The target is a HicB-like antitoxin domain-containing protein from Bacteria candidate phyla.

Target sequence: MKKTGTAHKIYNYIAIFDPAEEGGFNVSFPAFPGCVTFGKTFEEAKGKAREVLGLWLEELFARRERIPMRKSRPIIDEVEVTVRTR

Starting nanobody, numbered sequentially along the chain: QVQLQESGGGLVQAGGSLRLSCAASGSIPSNVQRGWYRQAPGKQREFVAISYLDITLYAGSVKGRFTISRDNAKNTVYLQMNSLEPEDTAVYYCNVWQNNKFYWGQGTQVTVSA

The predicted pose of the binder on its target:
Amino acid sequence: MKKTGTAHKIYNYIAIFDPAEEGGFNVSFPAFPGCVTFGKTFEEAKGKAREVLGLWLEELFARRERIPMRKSRPIIDEVEVTVRTR
Amino acid sequence: QVQLQESGGGLVQAGGSLRLSCAASGSIPSNVQRGWYRQAPGKQREFVAISYLDITLYAGSVKGRFTISRDNAKNTVYLQMNSLEPEDTAVYYCNVWQNNKFYWGQGTQVTVSA
């Protein structure tokens, strides 16, 4: 991380975009329970996700709280199974 | 099923104050997000304030003027709005994030006249 007069650091966290019943997407962050938002389109939801995550991290820094960190990125995948349901 | 009821909206002059209340039917755990959003005519619904445990967040346009708070005994969340400006005119909605979805109130109108 390089610092100048105004320090900035880049943070990356997994966001989950779940299609909402009423349309659009609900956004959540597994690393930050309670950090959720909503957008009427995927592009809007991405913008709102950046906004709320940024504010969340700034608040945690202001409170001097620990920020969840990972050494490696998780792998998110689908696992398909076939089951008899009748 | 949680139901939310906003109250406290109305007409106020610029520079004035209002306090919105959001009462919930049924118990809401302390570890879920409660929030306030607003929507002006022709605009997208926008985030205003969020409360989660002891964390509070505010949209930049309202920070320093609005305060979200909770009264868990009354199952109610509040929005204290000070130094109101005409640009704060909107329908204000409270919500709760639970069971992977937002539950919304019906909204309360806030109108700020110059």

Every structure described here, and every gain, loss or lack of change in binding, is computed rather than measured.

## Trial 1: Position 102

Substituting F to L at position 102 of the binder is predicted to strengthen binding. In CDR3, F102 lies against the target's strand residues N26, V36, T37 and F38. The smaller leucine packs only against T37, but its backbone forms a hydrogen bond to target N26, and binder W97 gains contact with target V27 and S28. In exchange, binder Q33 loses its hydrogen bonds to the target backbone, and binder K101 its salt bridge to target E21. Removing the ring may let the loop settle better against the strands. This design becomes the baseline.

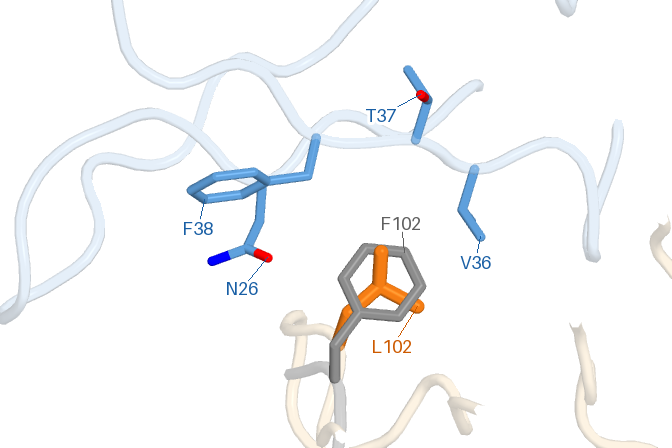
F to L at position 102 beside target N26, V36, T37 and F38, with the old side chain gray, the new one orange and the target's residues blue. In every panel, a dashed line is a polar contact in that particular model; the text counts only contacts that most of the models share.

## Trial 2: Positions 54, 57 and 100

Together, D to E at position 54, L to E at position 57 and N to G at position 100 are predicted to impair binding severely. The variant has no reliably modelled complex. In the baseline, binder L57 covers target L55, W56 and E59, binder D54 hydrogen-bonds through its backbone to target R63, and binder N100 only grazes the surface. A carboxylate at 57 would face hydrophobic groups and a like charge, a plausible cost that cannot be separated from the other substitutions. None is kept.

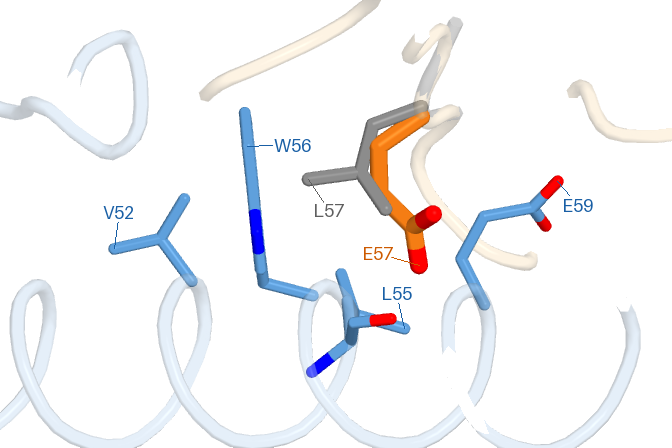
L to E at position 57, laid onto the baseline pose, with target V52, L55, W56 and E59.

## Trial 3: Position 98

Predicted binding is essentially unchanged by Q to L at position 98. Neither side chain makes lasting contact with the target, which probably explains why polarity matters little at this CDR3 position. The baseline keeps Q98.

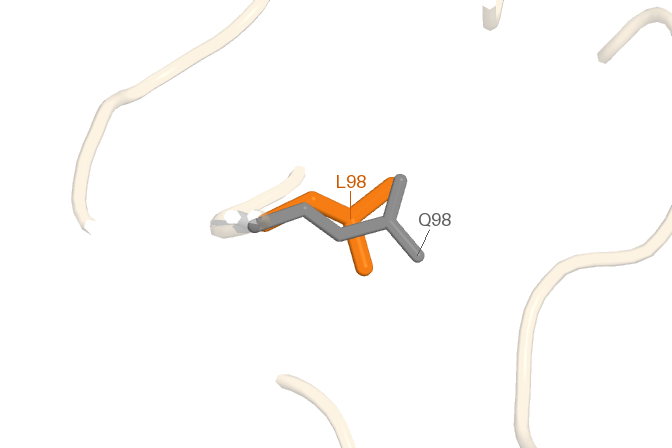
Q to L at position 98, with no target residue near enough to be drawn.

## Trial 4: Position 57

The substitution L to F at position 57 is predicted to weaken binding sharply. Phenylalanine still meets target W56 and E59 but loses target L55, while binder I55 shifts from target W56 to R63. Hydrophobicity alone therefore seems insufficient: a rigid ring appears to disturb the fit of CDR2 against the target helix. L57 stays.

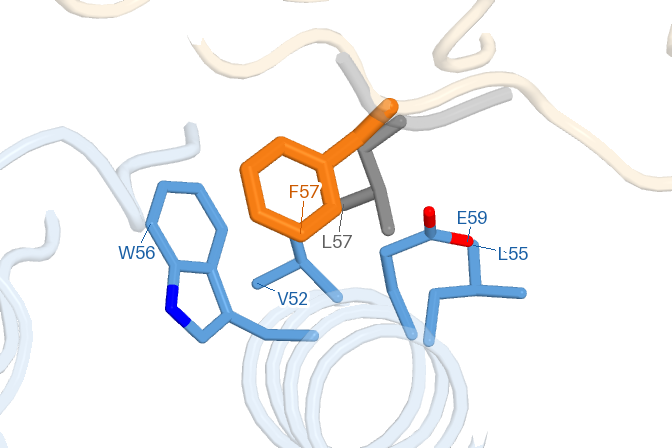
L to F at position 57, with target V52, L55, W56 and E59.

## Trial 5: Position 56

Changing T to Q at position 56 is predicted to leave binding about the same. Threonine skims target E59, and the longer glutamine also brushes target R63 without engaging either firmly. The position appears peripheral, and the baseline stands.

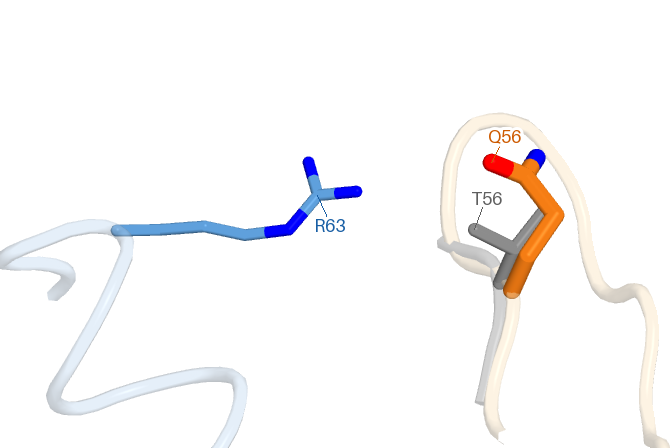
T to Q at position 56, near target R63.

## Trial 6: Position 52

With Y to F at position 52, predicted binding holds steady. Both rings rest on target P33, G34 and W56, spanning a loop and a helix. The tyrosine hydroxyl thus seems to add little to what the ring provides. Y52 is retained.

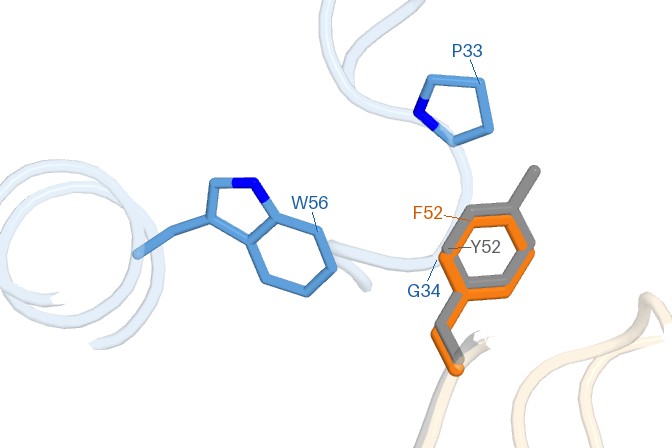
Y to F at position 52, with target P33, G34 and W56.

## Trial 7: Position 55

Substituting I to D at position 55 is predicted to impair binding greatly. Binder I55 packs against target W56, and with aspartate there the nanobody cannot be placed with confidence. The likely penalty is the loss of nonpolar cover for the indole, compounded by the cost of stripping water from a charge beside it. The baseline keeps isoleucine.

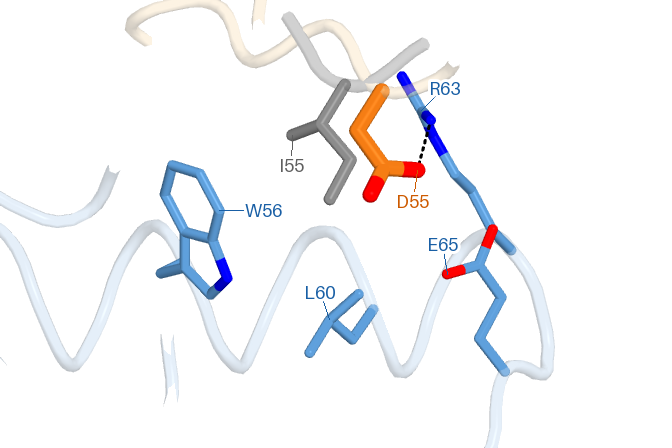
I to D at position 55, with target W56, L60, R63 and E65.

## Trial 8: Position 57

L to Y at position 57 is predicted to weaken binding by a wide margin. No dependable arrangement replaces leucine's contacts with target L55, W56 and E59. Taken with the phenylalanine result, this suggests that the site accommodates aromatic rings poorly, and tyrosine adds a hydroxyl that would need a partner if buried. The substitution is dropped.

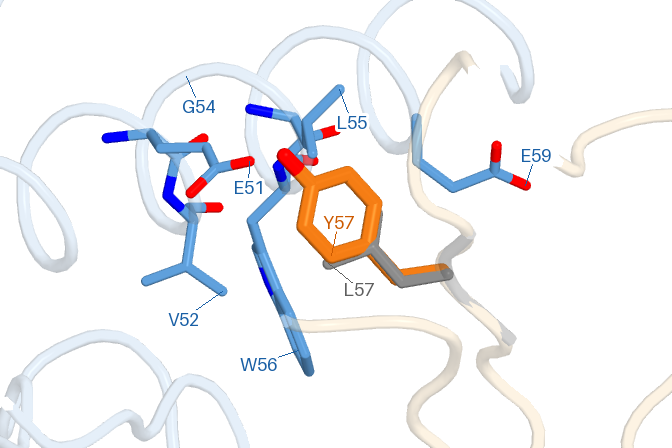
L to Y at position 57, laid onto the baseline pose, with target E51, V52, G54, L55, W56 and E59.

## Trial 9: Positions 50, 52 and 102

Combining I to V at position 50, Y to F at position 52 and L to Q at position 102 is predicted to impair binding heavily. The modelled complex is too uncertain to supply new contacts. Since phenylalanine at 52 is neutral alone, suspicion falls on the other substitutions or on the combination. Valine shortens a side chain that scarcely reaches the target, and glutamine puts a polar amide where leucine meets target T37. The baseline is unchanged.

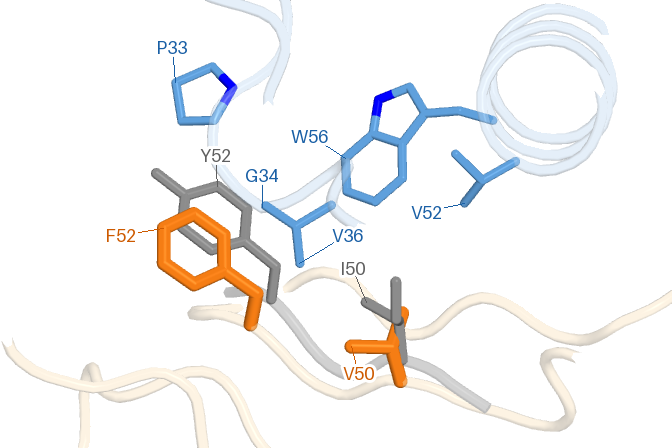
Y to F at position 52 and I to V at position 50, with target P33, G34, V36, V52 and W56.

## Trial 10: Positions 33, 97 and 98

As a set, Q to R at position 33, W to Y at position 97 and Q to R at position 98 are predicted to weaken binding drastically. No convincing pose emerges. In the baseline, binder Q33 sits against target G34 and V36, and binder W97 spans target N26, V27, S28 and V36. Arginine might crowd the first site and tyrosine underfill the second, but this trial isolates neither effect. All three are discarded.

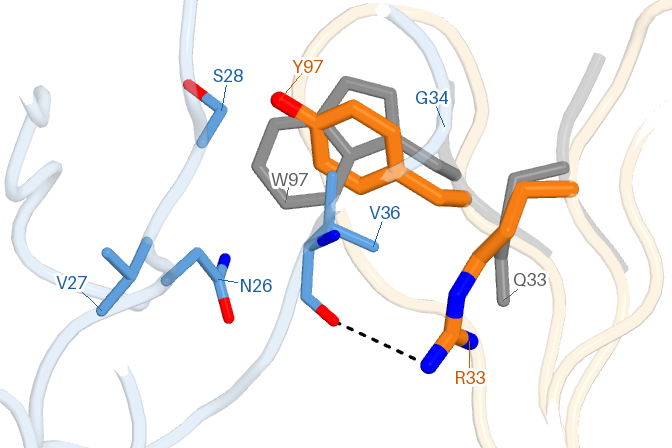
W to Y at position 97 and Q to R at position 33, with target N26, V27, S28, G34 and V36.

## Trial 11: Position 101

No appreciable change in binding is predicted for K to H at position 101. Histidine preserves lysine's contact with target N26 and adds a hydrogen bond to target E22. Such a bond may gain little if water serves both partners equally well. K101 remains.

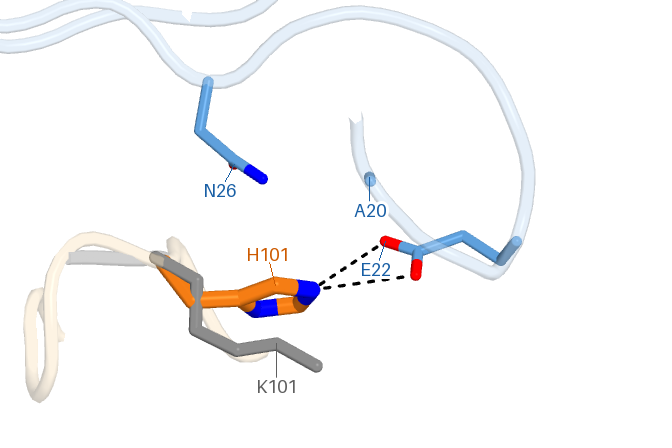
K to H at position 101, with target A20, E22 and N26.

## Trial 12: Position 56

T to L at position 56 is predicted to be neutral for binding. Leucine, like threonine, makes only glancing contact with target E59, so its extra nonpolar surface presumably goes unused. The baseline keeps T56.

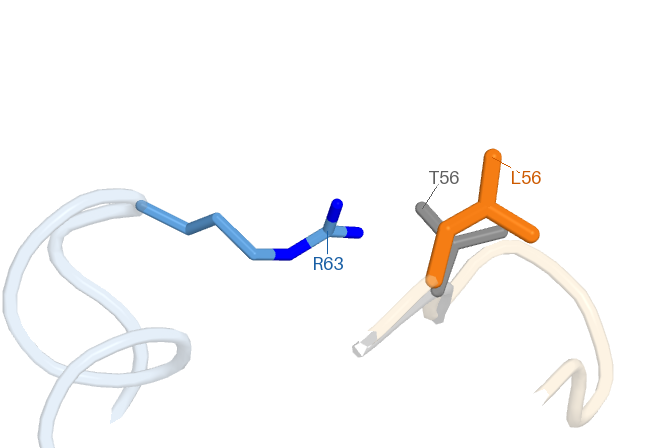
T to L at position 56, near target R63.

## Trial 13: Position 52

The substitution Y to S at position 52 is predicted to impair binding severely. The ring that lies on target P33, G34 and W56 is gone, and the complex no longer takes a well-defined form. Phenylalanine keeps the ring and is tolerated, whereas serine keeps a hydroxyl and is not, which points to the ring's broad surface as the useful feature. Y52 stays.

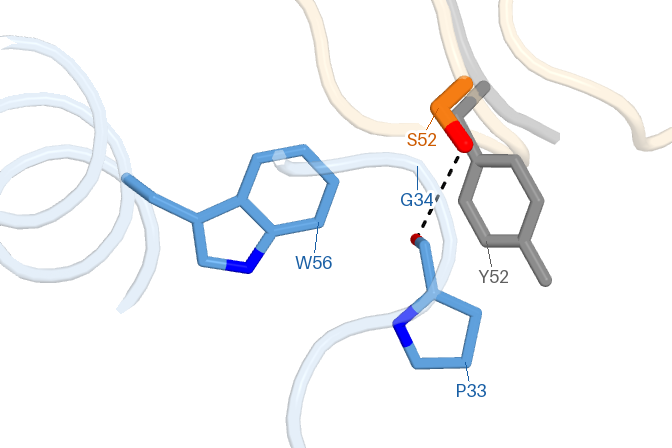
Y to S at position 52, with target P33, G34 and W56.

## Trial 14: Position 50

Changing I to L at position 50 is predicted to improve binding. Both isomers lightly touch target G34, V36 and W56, and leucine loses a faint contact with target V52. These contacts do not explain the gain. L50 enters the baseline.

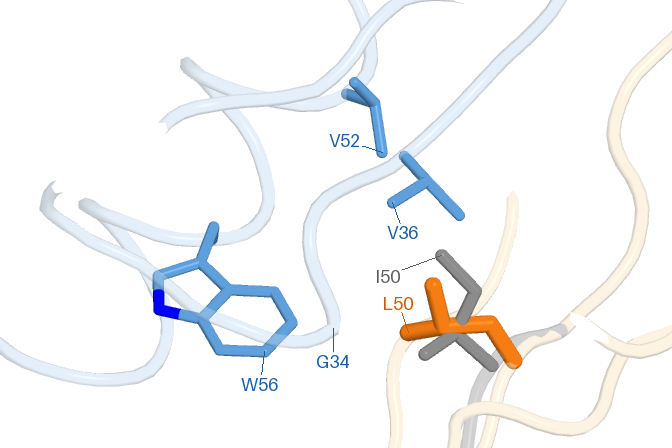
I to L at position 50, with target G34, V36, V52 and W56.

## Trial 15: Position 97

On its own, W to Y at position 97 is predicted to weaken binding. Tyrosine hydrogen-bonds to target S28 and still meets target V36, but gives up target N26 and V27. Its neighbours adjust: binder K101 trades contact with target N26 for a salt bridge to target E21, and binder L102, now resting against target N26, loses its backbone hydrogen bond there and its contact with target T37. The new polar interactions apparently cannot replace the broad indole and the loop arrangement it supports. W97 is kept.

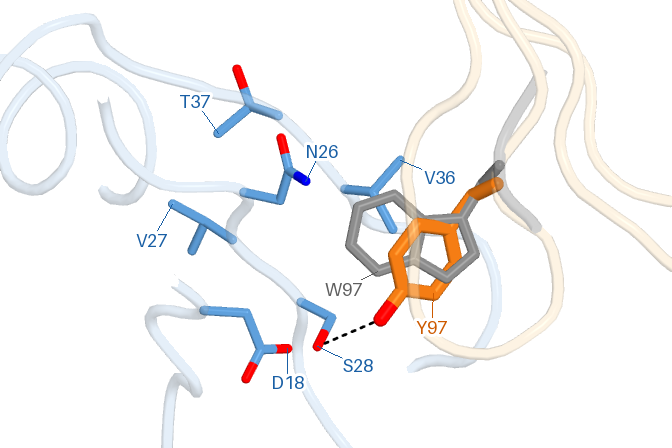
W to Y at position 97, with target D18, N26, V27, S28, V36 and T37.

## Trial 16: Positions 33, 56 and 57

Together, Q to S at position 33, T to K at position 56 and L to I at position 57 are predicted to strengthen binding. Binder S33 gives up contact with target V36 but stays against target G34 and hydrogen-bonds to its backbone. Binder K56 only brushes target E59 and R63, while binder I57 preserves the packing against target L55, W56 and E59. Elsewhere, binder Q44 loses a hydrogen bond to target E44. The serine's new bond is a plausible contributor, though no single substitution can be credited. All three join the baseline.

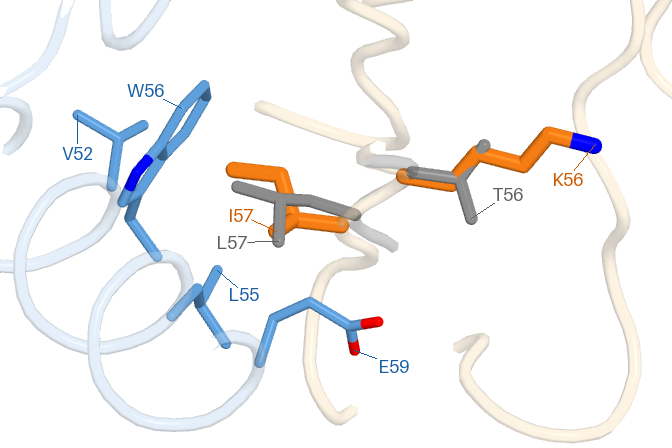
L to I at position 57 and T to K at position 56, with target V52, L55, W56 and E59.

## What the predictions favor

The best design carries Q to S at position 33, I to L at position 50, T to K at position 56, L to I at position 57 and F to L at position 102. Its interface is confidently modelled, and its predicted binding is far stronger than that of the starting nanobody.

Best sequence: QVQLQESGGGLVQAGGSLRLSCAASGSIPSNVSRGWYRQAPGKQREFVALSYLDIKIYAGSVKGRFTISRDNAKNTVYLQMNSLEPEDTAVYYCNVWQNNKLYWGQGTQVTVSA

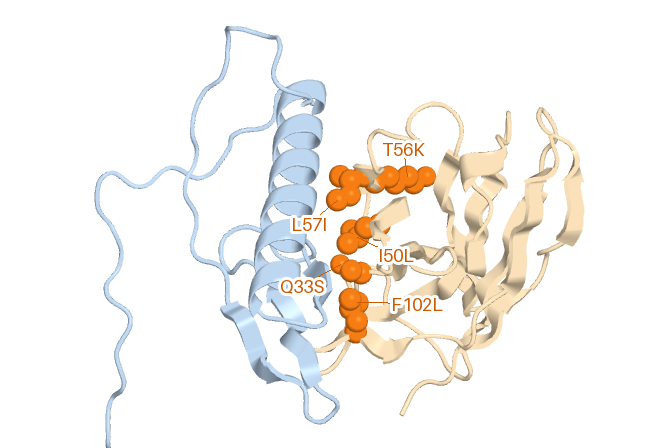
The whole complex, with the target pale blue, the binder pale orange and the side chains that differ from the start as orange spheres.

The predictions favor a binder that covers two neighbouring surfaces. Around target W56, CDR2 should supply an aromatic ring at 52, a nonpolar side chain such as isoleucine at 55, and leucine or isoleucine at 57, with leucine preferred to isoleucine at 50. On the target strands, CDR3 fares best with tryptophan at 97 and leucine at 102, whose backbone bonds to target N26. Between them, serine at binder position 33 suits the backbone of target G34, although it is tested only in combination.

In the best model, salt bridges join binder D54 to target R63 and binder K101 to target E22. The framework also takes part, through positions left untested: binder F47 lies on target E51, V52 and L55, binder W104 meets target F38, and binder Y37 and R45 hydrogen-bond to target T37 and K48, respectively.

Binder positions 56, 98 and 101 tolerate the single substitutions tried. The predictions disfavor aromatic rings at 57, aspartate at 55, removal of the ring at 52 and a smaller ring at 97. At these central positions they favor a close nonpolar fit, with the shape of the side chain mattering alongside its hydrophobicity.